User: The target is the bacterial endoribonuclease YoeB: MSVKFLDEAWEEYVAWQDEDHKTLKRINQLIKSIQRDGLESGLGKPERLKYQAGWSRRINQQDQLVYTVKAGQLVIVACKNHY

The starting antibody Fv, numbered sequentially along each chain, is: VH: QITLKESGPTLVKPTQTLTLTCTFSGFPFSNWLIFISWIRQPPGKALEWLASITSYTDANNNPSLKSRLTVTKDTSKNQVVLTMTNMDPVDTATYYCARAYEGEDRGMDFQIWGQGTLVTVSS VL: DIQMTQSPSSLSTSVGDRVTITCRASQDIKNYLAWYQQKPGKAPKLLIYAADRLESGVASRFSGSGSGTDFTFTISSLQPEDVATYFCQQSERYPFTFGQGTKLEIK

The predicted pose of the binder on its target:
Amino acid sequence: MSVKFLDEAWEEYVAWQDEDHKTLKRINQLIKSIQRDGLESGLGKPERLKYQAGWSRRINQQDQLVYTVKAGQLVIVACKNHY
Amino acid sequence: QITLKESGPTLVKPTQTLTLTCTFSGFPFSNWLIFISWIRQPPGKALEWLASITSYTDANNNPSLKSRLTVTKDTSKNQVVLTMTNMDPVDTATYYCARAYEGEDRGMDFQIWGQGTLVTVSS
Amino acid sequence: DIQMTQSPSSLSTSVGDRVTITCRASQDIKNYLAWYQQKPGKAPKLLIYAADRLESGVASRFSGSGSGTDFTFTISSLQPEDVATYFCQQSERYPFTFGQGTKLEIK
């Protein structure tokens, strides 16, 4: 399954390179887990979103990886929480 | 401090189109777990949910108003815009925008509300 | 659509009394129920979420209980400032719906 980042998710992903390399590595592990284990199994306690299409996995205490599937592609919607 | 404020006309004639703007501050709308919603209340009557929107998804609109109701966003301006066509006197209500957060321990409950704006539809 | 029915529609009681308001959903909504207070001319204020969770900054005399289709809102000891309309709201599924409200007055 190919991976696509929405524009803002891509900006968040790139920003982690400079802010926290461990968080970036965790995001990569979660994406690989989605590709290997499927949408609802694997690392990060995958949960279905209730009020919009998609799933979440925990990156750390504050941040979640939010993703969906569109036209057979894994779409990364967010990888930083803005609380 | 998080704030929301409704703005737009307070008097509209029947058949005209209503446009209301919710302007908010104190949080990044880029957090896609945050919903901005429109909710109205006719005088002395129950609240009616109209629509909810996030920064990344199209609005979910109340199906009872589907063809009349459009909700759009401008994330750079921290604004969400309600457009409702073919207004009728029964649409007279106070219109609120409200903020909800989609969290694991709660539902779609509206924690923060604007002050509301009364829109009267009459000749 | 899920209908929310409140009882009673109005209530008049004395300061210090225990107040109980009920809300019934037409379908199972699990614990996806919130309670709001609304004073005249003001926006609603969230009091209770997830059926029984107290919102931050809300007085402890307010409480909620129930699950499924039957829910109860309680004010343990009515205060003068509690004069308002109270209503429930379900969020199990779209469209979100509100109860018609219970108007609370002091004798």

Expert: All structures and binding effects discussed here are computed predictions, not measurements.

User: Taking H: and L: for the antibody's heavy and light chains, and no prefix for target residues, what does H:Thr57Asp do?

Expert: H:Thr57, in CDR-H2, only grazes Gln52. The edit is predicted to strengthen binding, and this variant becomes the running best. The aspartate hydrogen-bonds to the backbone of Ala53, while H:Asn60 and H:Tyr101 gain bonds to the backbones of Tyr51 and His82. These gains probably outweigh the losses, which include a salt bridge from H:Glu104 to Arg58.

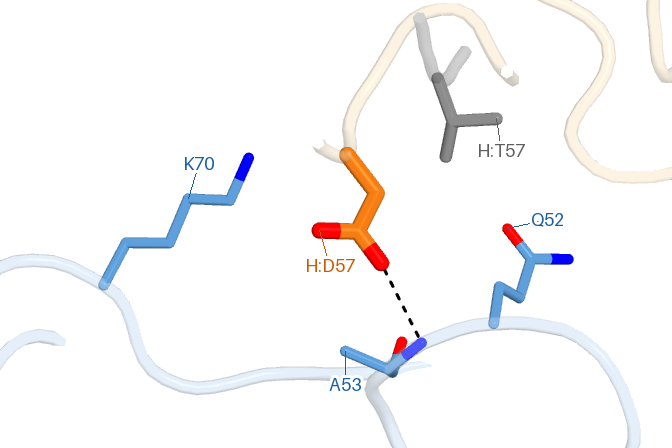
H:Thr57Asp beside Gln52, Ala53 and Lys70, with the old side chain gray, the new one orange and target residues blue. Dashes in these pictures mark polar contacts in a single prediction; only those that persist from model to model count as bonds in the text.

User: What about H:Gly107Tyr/L:Tyr32Leu?

Expert: H:Gly107 in CDR-H3 brushes Tyr51, and L:Tyr32 in CDR-L1 rests against Lys50. The pair comes out far behind in the prediction and is dropped. No reliable pose emerges, so contacts cannot explain why. There may be too little room at the glycine, or leucine may cover Lys50 poorly.

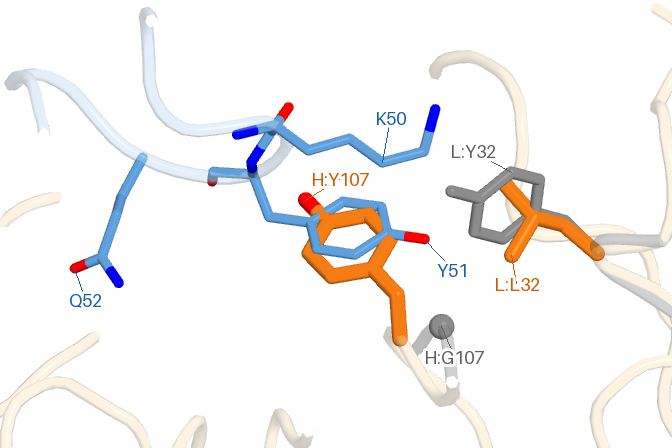
H:Gly107Tyr/L:Tyr32Leu laid onto the earlier design's pose, near Lys50, Tyr51 and Gln52.

User: And H:Trp32Tyr/H:Gly107Asn?

Expert: H:Trp32 in CDR-H1 lies against Val66, Val77 and Ala78 on the target's strands, and its backbone bonds to Gln52; H:Gly107 sits by Tyr51. Binding is predicted to weaken sharply, so the running best stands. The variant cannot be placed with confidence. Both rounds replacing the glycine fare badly, hinting that its size or flexibility matters, though neither isolates it.

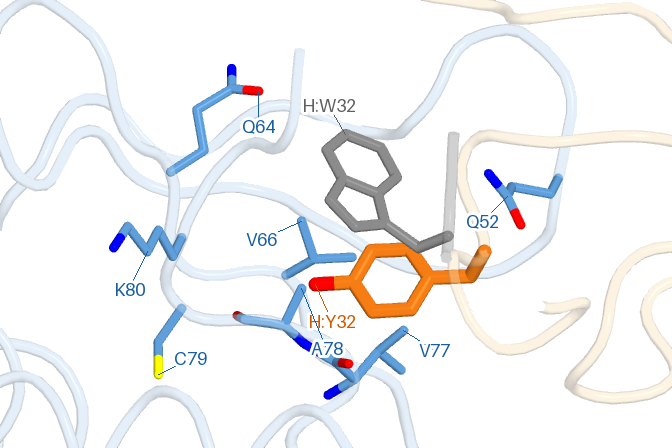
H:Trp32Tyr overlaid on the earlier design's pose, among Gln52, Val66, Val77 and Ala78.

User: How does H:Ser30Asn/L:Ser91Tyr fare?

Expert: H:Ser30 in CDR-H1 hydrogen-bonds to Glu8 on a target helix, and L:Ser91 in CDR-L3 bonds to Tyr51 through both backbone and side chain. This variant comes out behind in the prediction and is set aside. Asparagine keeps the Glu8 bond, but tyrosine retains only the backbone bond to Tyr51, and H:Tyr56 loses its hold on Gln52 and Lys70. Either edit could be responsible.

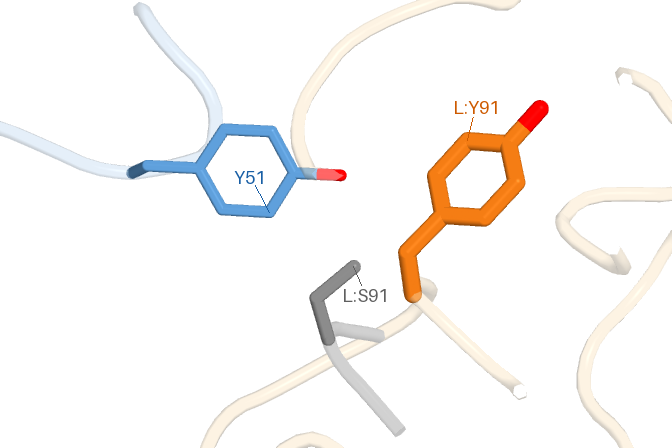
L:Ser91Tyr next to Tyr51.

User: What happens with H:Phe35Pro/H:Tyr56Arg?

Expert: H:Phe35 in CDR-H1 presses on Tyr51 and Gln52. H:Tyr56 in CDR-H2 covers Leu6, Gln52, Thr68 and Val77, with hydrogen bonds to Gln52, Ala53 and Lys70. The edits are predicted to weaken binding greatly and are discarded. There is no dependable pose, but removing two well-packed rings is a plausible cause.

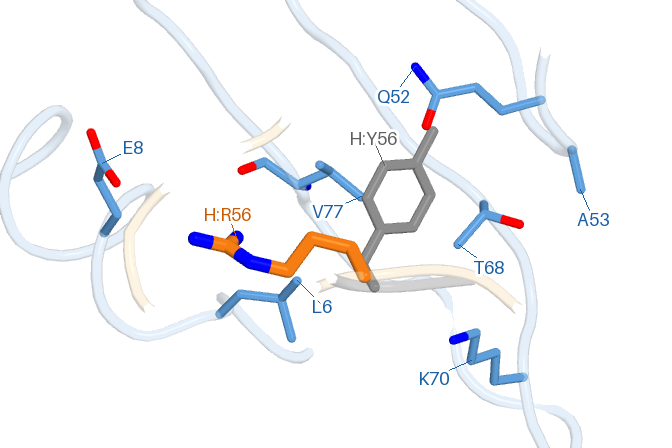
H:Tyr56Arg placed on the earlier design's pose, with Leu6, Gln52, Thr68 and Val77.

User: What does L:Tyr32Arg do alone?

Expert: The tyrosine leans on Lys50. Arginine comes out behind in the prediction, so tyrosine stays. The new side chain still lies against Lys50, but brings two positive charges together, and their repulsion is the likely cost.

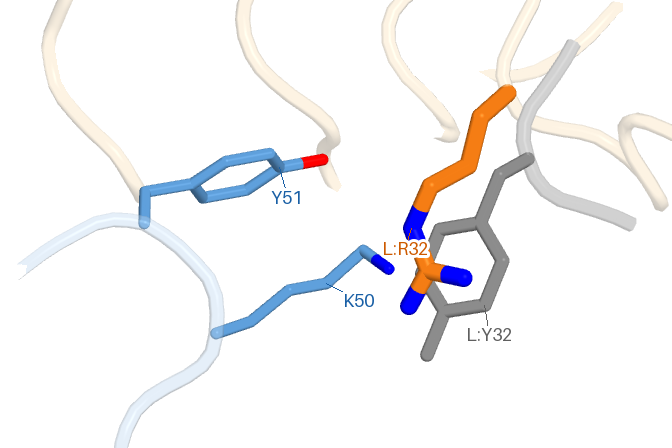
L:Tyr32Arg beside Lys50 and Tyr51.

User: How about H:Trp32Tyr/H:Leu33Arg?

Expert: H:Trp32 covers Val66, Val77 and Ala78, while its neighbor H:Leu33 just reaches His82. The pair is predicted to strengthen binding greatly and becomes the running best. Tyrosine preserves the hydrophobic contacts and the backbone bond to Gln52, and arginine only skims Gln64 and Asn81, so the contacts do not explain a gain this large. Since tyrosine is acceptable here, H:Gly107Asn looks the likelier culprit in the third round.

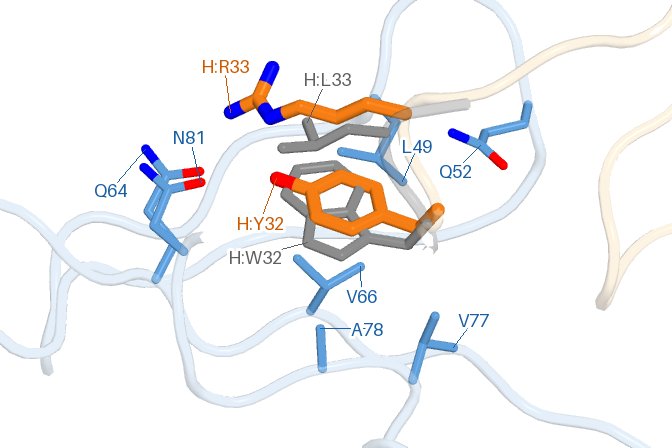
H:Trp32Tyr/H:Leu33Arg with Gln52, Gln64, Val66, Val77, Ala78 and Asn81.

User: What comes of H:Tyr101Trp/H:Glu102Asp?

Expert: In CDR-H3, H:Tyr101 bonds to the backbone of His82 and H:Glu102 rests on Tyr51. Predicted binding is essentially unchanged, and the edits are not kept. Tryptophan trades the hydrogen bond for packing against Tyr83, perhaps an even exchange, while aspartate still meets Tyr51.

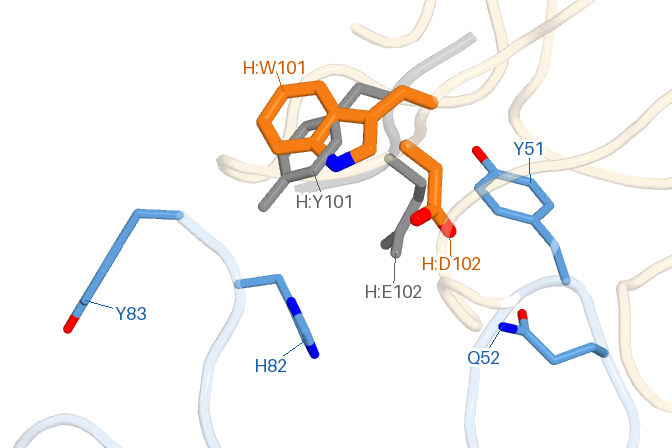
H:Tyr101Trp/H:Glu102Asp near Tyr51, His82 and Tyr83.

User: And H:Tyr32Pro/L:Tyr94Asn?

Expert: H:Tyr32 sits on the hydrophobic strand patch, and L:Tyr94 in CDR-L3 lies against Tyr51 and bonds to its backbone. The variant falls far behind in the prediction and is dropped. Proline hardly reaches Gln52 and Ala78, and asparagine makes no lasting contact. Stripping rings from two parts of the interface probably explains this; proline also has no backbone NH to donate a hydrogen bond.

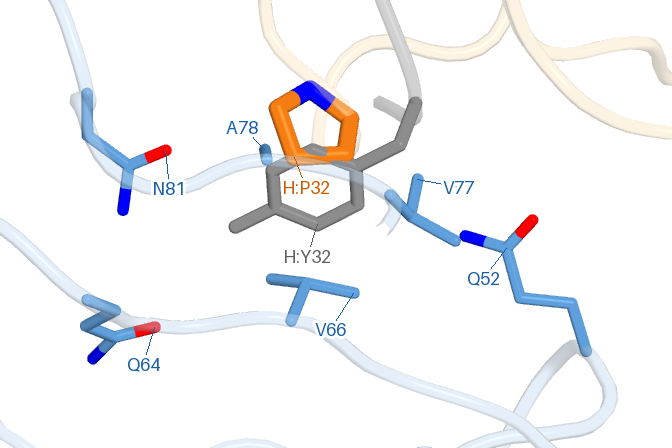
H:Tyr32Pro facing Gln52, Val66, Val77 and Ala78.

User: What is the effect of H:Phe35Thr/H:Asn60Met?

Expert: H:Phe35 contacts Tyr51 and Gln52, whereas H:Asn60 in CDR-H2 now only brushes Tyr51. Binding is predicted to weaken markedly, leaving the running best in place. Threonine scarcely meets Gln52, methionine finds no stable partner, and H:Tyr56 stops packing against Gln52. The missing phenyl ring seems the main loss, though it is not tested alone.

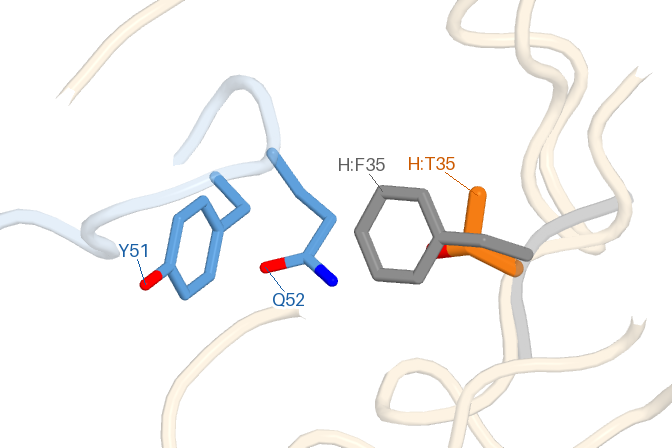
H:Phe35Thr beside Tyr51 and Gln52.

User: Where does H:Tyr32Trp/H:Glu102Ile land?

Expert: H:Tyr32 touches Val66, Val77 and Ala78, and H:Glu102 touches Tyr51. This pair comes out ahead in the prediction and is carried forward as the running best. Tryptophan covers Leu49, Val66 and Ala78, isoleucine lies against Tyr51, and H:Arg33 gains a hydrogen bond to Gln64. A nonpolar side chain may suit the Tyr51 ring better than a carboxylate does, but the credit cannot be divided between the edits.

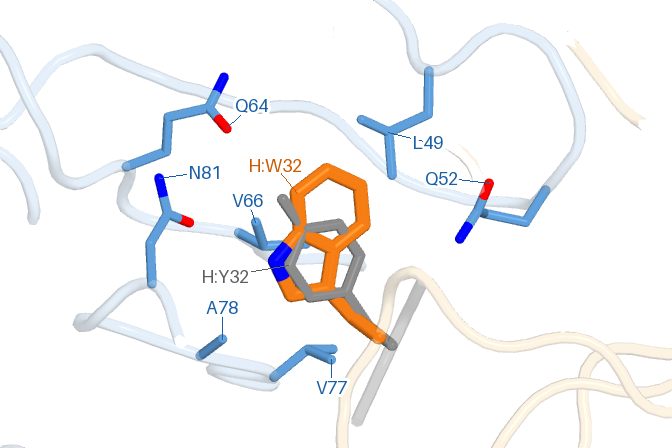
H:Tyr32Trp among Leu49, Gln52, Gln64, Val66 and Ala78.

User: What about L:Tyr32Asp/L:Phe96Trp?

Expert: L:Tyr32 flanks Lys50, and L:Phe96 in CDR-L3 flanks Tyr51. Together the edits are predicted to weaken binding, so neither is kept. Aspartate forms a salt bridge with Lys50 and tryptophan still meets Tyr51. However, the backbone bonds from H:Met108 to Tyr51 and L:Glu92 to Lys50 disappear, as does the packing of L:Tyr94. The new charge pair apparently cannot offset a poorer fit around this loop.

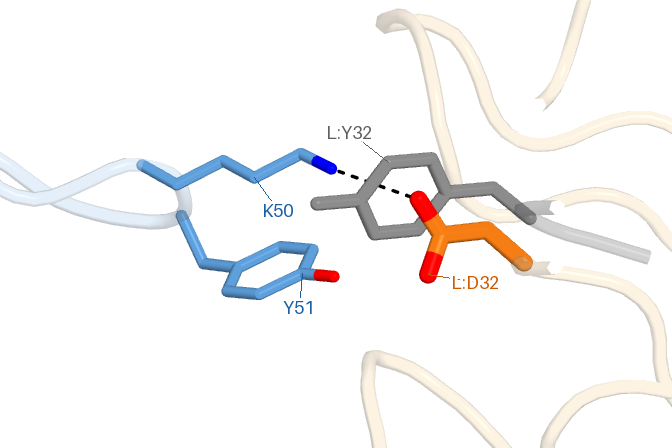
L:Tyr32Asp next to Lys50 and Tyr51.

User: How does L:Ser91Trp do by itself?

Expert: The serine now bonds to Tyr51 only through its backbone. The variant comes out level in the prediction, and serine stays. Tryptophan keeps that bond, although H:Tyr56 loses contact with Leu6 and H:Met108 loses its bond to Tyr51. The position seems to accept bulk without benefiting from it.

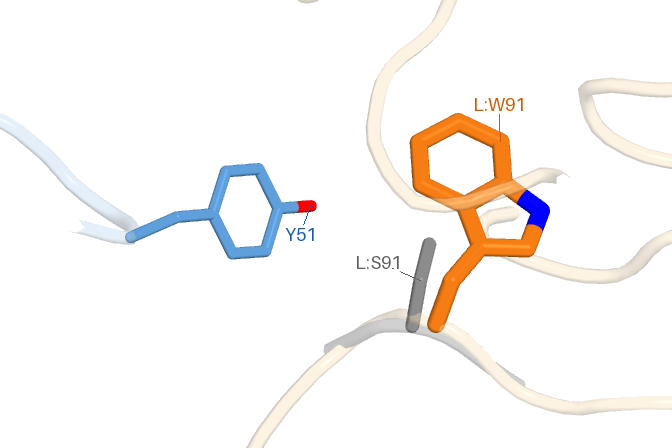
L:Ser91Trp alongside Tyr51.

User: And H:Asp57Trp/H:Asp58Pro?

Expert: In the running best, H:Asp57 merely grazes Lys70, while its CDR-H2 neighbor H:Asp58 lies against Gln52 and Ala53 and bonds to the Ala53 backbone. Predicted binding holds about steady, so the running best is retained. Tryptophan takes over that bond and spreads across Leu49, Gln52, Ala53, Thr68 and Val77. Proline makes no lasting contact and H:Tyr56 loses contacts with Gln52 and Ala53, so gains and losses probably cancel.

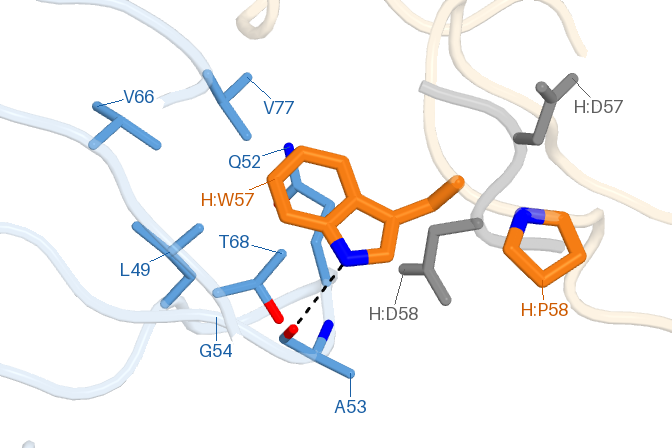
H:Asp57Trp/H:Asp58Pro with Leu49, Gln52, Ala53, Thr68 and Val77.

User: What does H:Trp32Ile/L:Phe96Leu do?

Expert: H:Trp32 spans Leu49, Val66 and Ala78, and L:Phe96 presses on Tyr51. The pair comes out far behind in the prediction and is discarded. Isoleucine keeps Val66, Ala78 and the backbone bond to Gln52 but misses Leu49, leucine loses Tyr51, and the CDR-H2 contacts rearrange. The smaller side chains probably fill these spaces less well than rings.

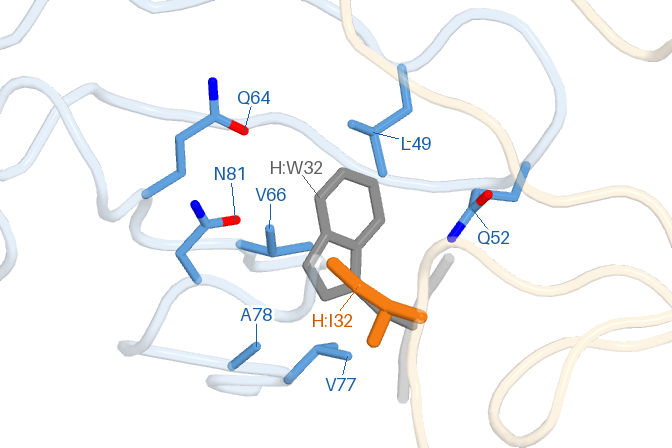
H:Trp32Ile near Leu49, Gln52, Val66 and Ala78.

User: How about H:Trp32Arg/H:Asp57Pro?

Expert: H:Trp32 covers the hydrophobic patch and bonds to Gln52, while H:Asp57 lightly touches Lys70. These edits are predicted to weaken binding severely and are not kept. Arginine reaches Val66 and Val77 but loses the Gln52 bond, proline has no stable contact, and H:Ser30 and H:Tyr56 both give up contacts. A charge on a nonpolar surface is a likely cost, and proline may also distort CDR-H2.

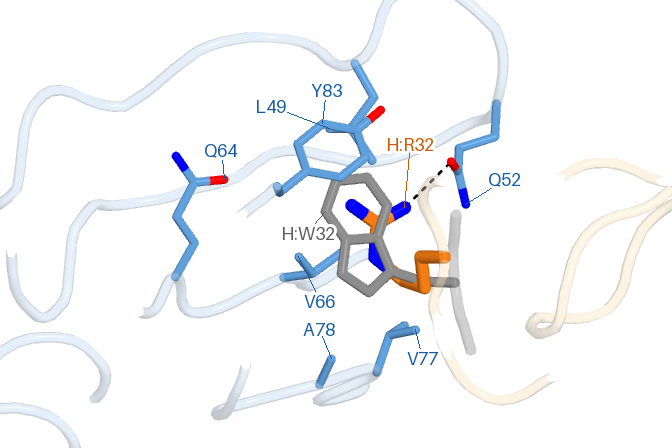
H:Trp32Arg facing Leu49, Gln52, Val66 and Val77.

User: Which design ranks highest overall?

Expert: The variant from the eleventh round, which comes out far ahead of the start in the prediction. It carries H:Leu33Arg/H:Thr57Asp/H:Glu102Ile, with H:Trp32 as in the starting sequence: VH: QITLKESGPTLVKPTQTLTLTCTFSGFPFSNWRIFISWIRQPPGKALEWLASITSYDDANNNPSLKSRLTVTKDTSKNQVVLTMTNMDPVDTATYYCARAYIGEDRGMDFQIWGQGTLVTVSS VL: DIQMTQSPSSLSTSVGDRVTITCRASQDIKNYLAWYQQKPGKAPKLLIYAADRLESGVASRFSGSGSGTDFTFTISSLQPEDVATYFCQQSERYPFTFGQGTKLEIK

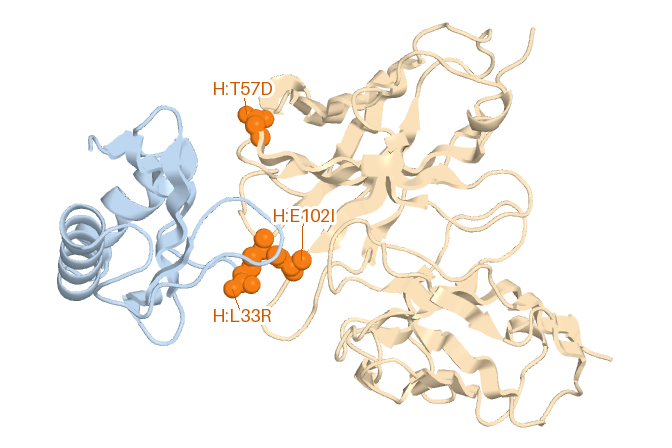
The whole final complex, with the target pale blue, the binder pale orange and side chains that differ from the start as orange spheres.

User: What does this target want from a binder?

Expert: The predictions favor a close fit around the target loop from Lys50 to Ala53. Tyr51 is enclosed by aromatic and nonpolar side chains at H:Phe35, H:Ile102, H:Met108, L:Tyr94 and L:Phe96, while Lys50 meets the ring of L:Tyr32 and the negative charge of L:Glu92. On the neighboring hydrophobic surface, they favor tryptophan or tyrosine at H:32 and tyrosine at H:56. Polar side chains add hydrogen bonds: H:Ser30 to Glu8, H:Arg33 to Gln64 and H:Asp58 to the Ala53 backbone. Aspartate is preferred to threonine at H:57, the only gain traced to a single edit.

The predictions disfavor a positive charge at L:32, beside Lys50. On the less certain evidence of paired edits, they also argue against replacing H:Gly107 or trading the interface rings for smaller or charged residues or proline. An added salt bridge or larger ring brings no predicted benefit in the variants that also lose hydrogen bonds around that loop.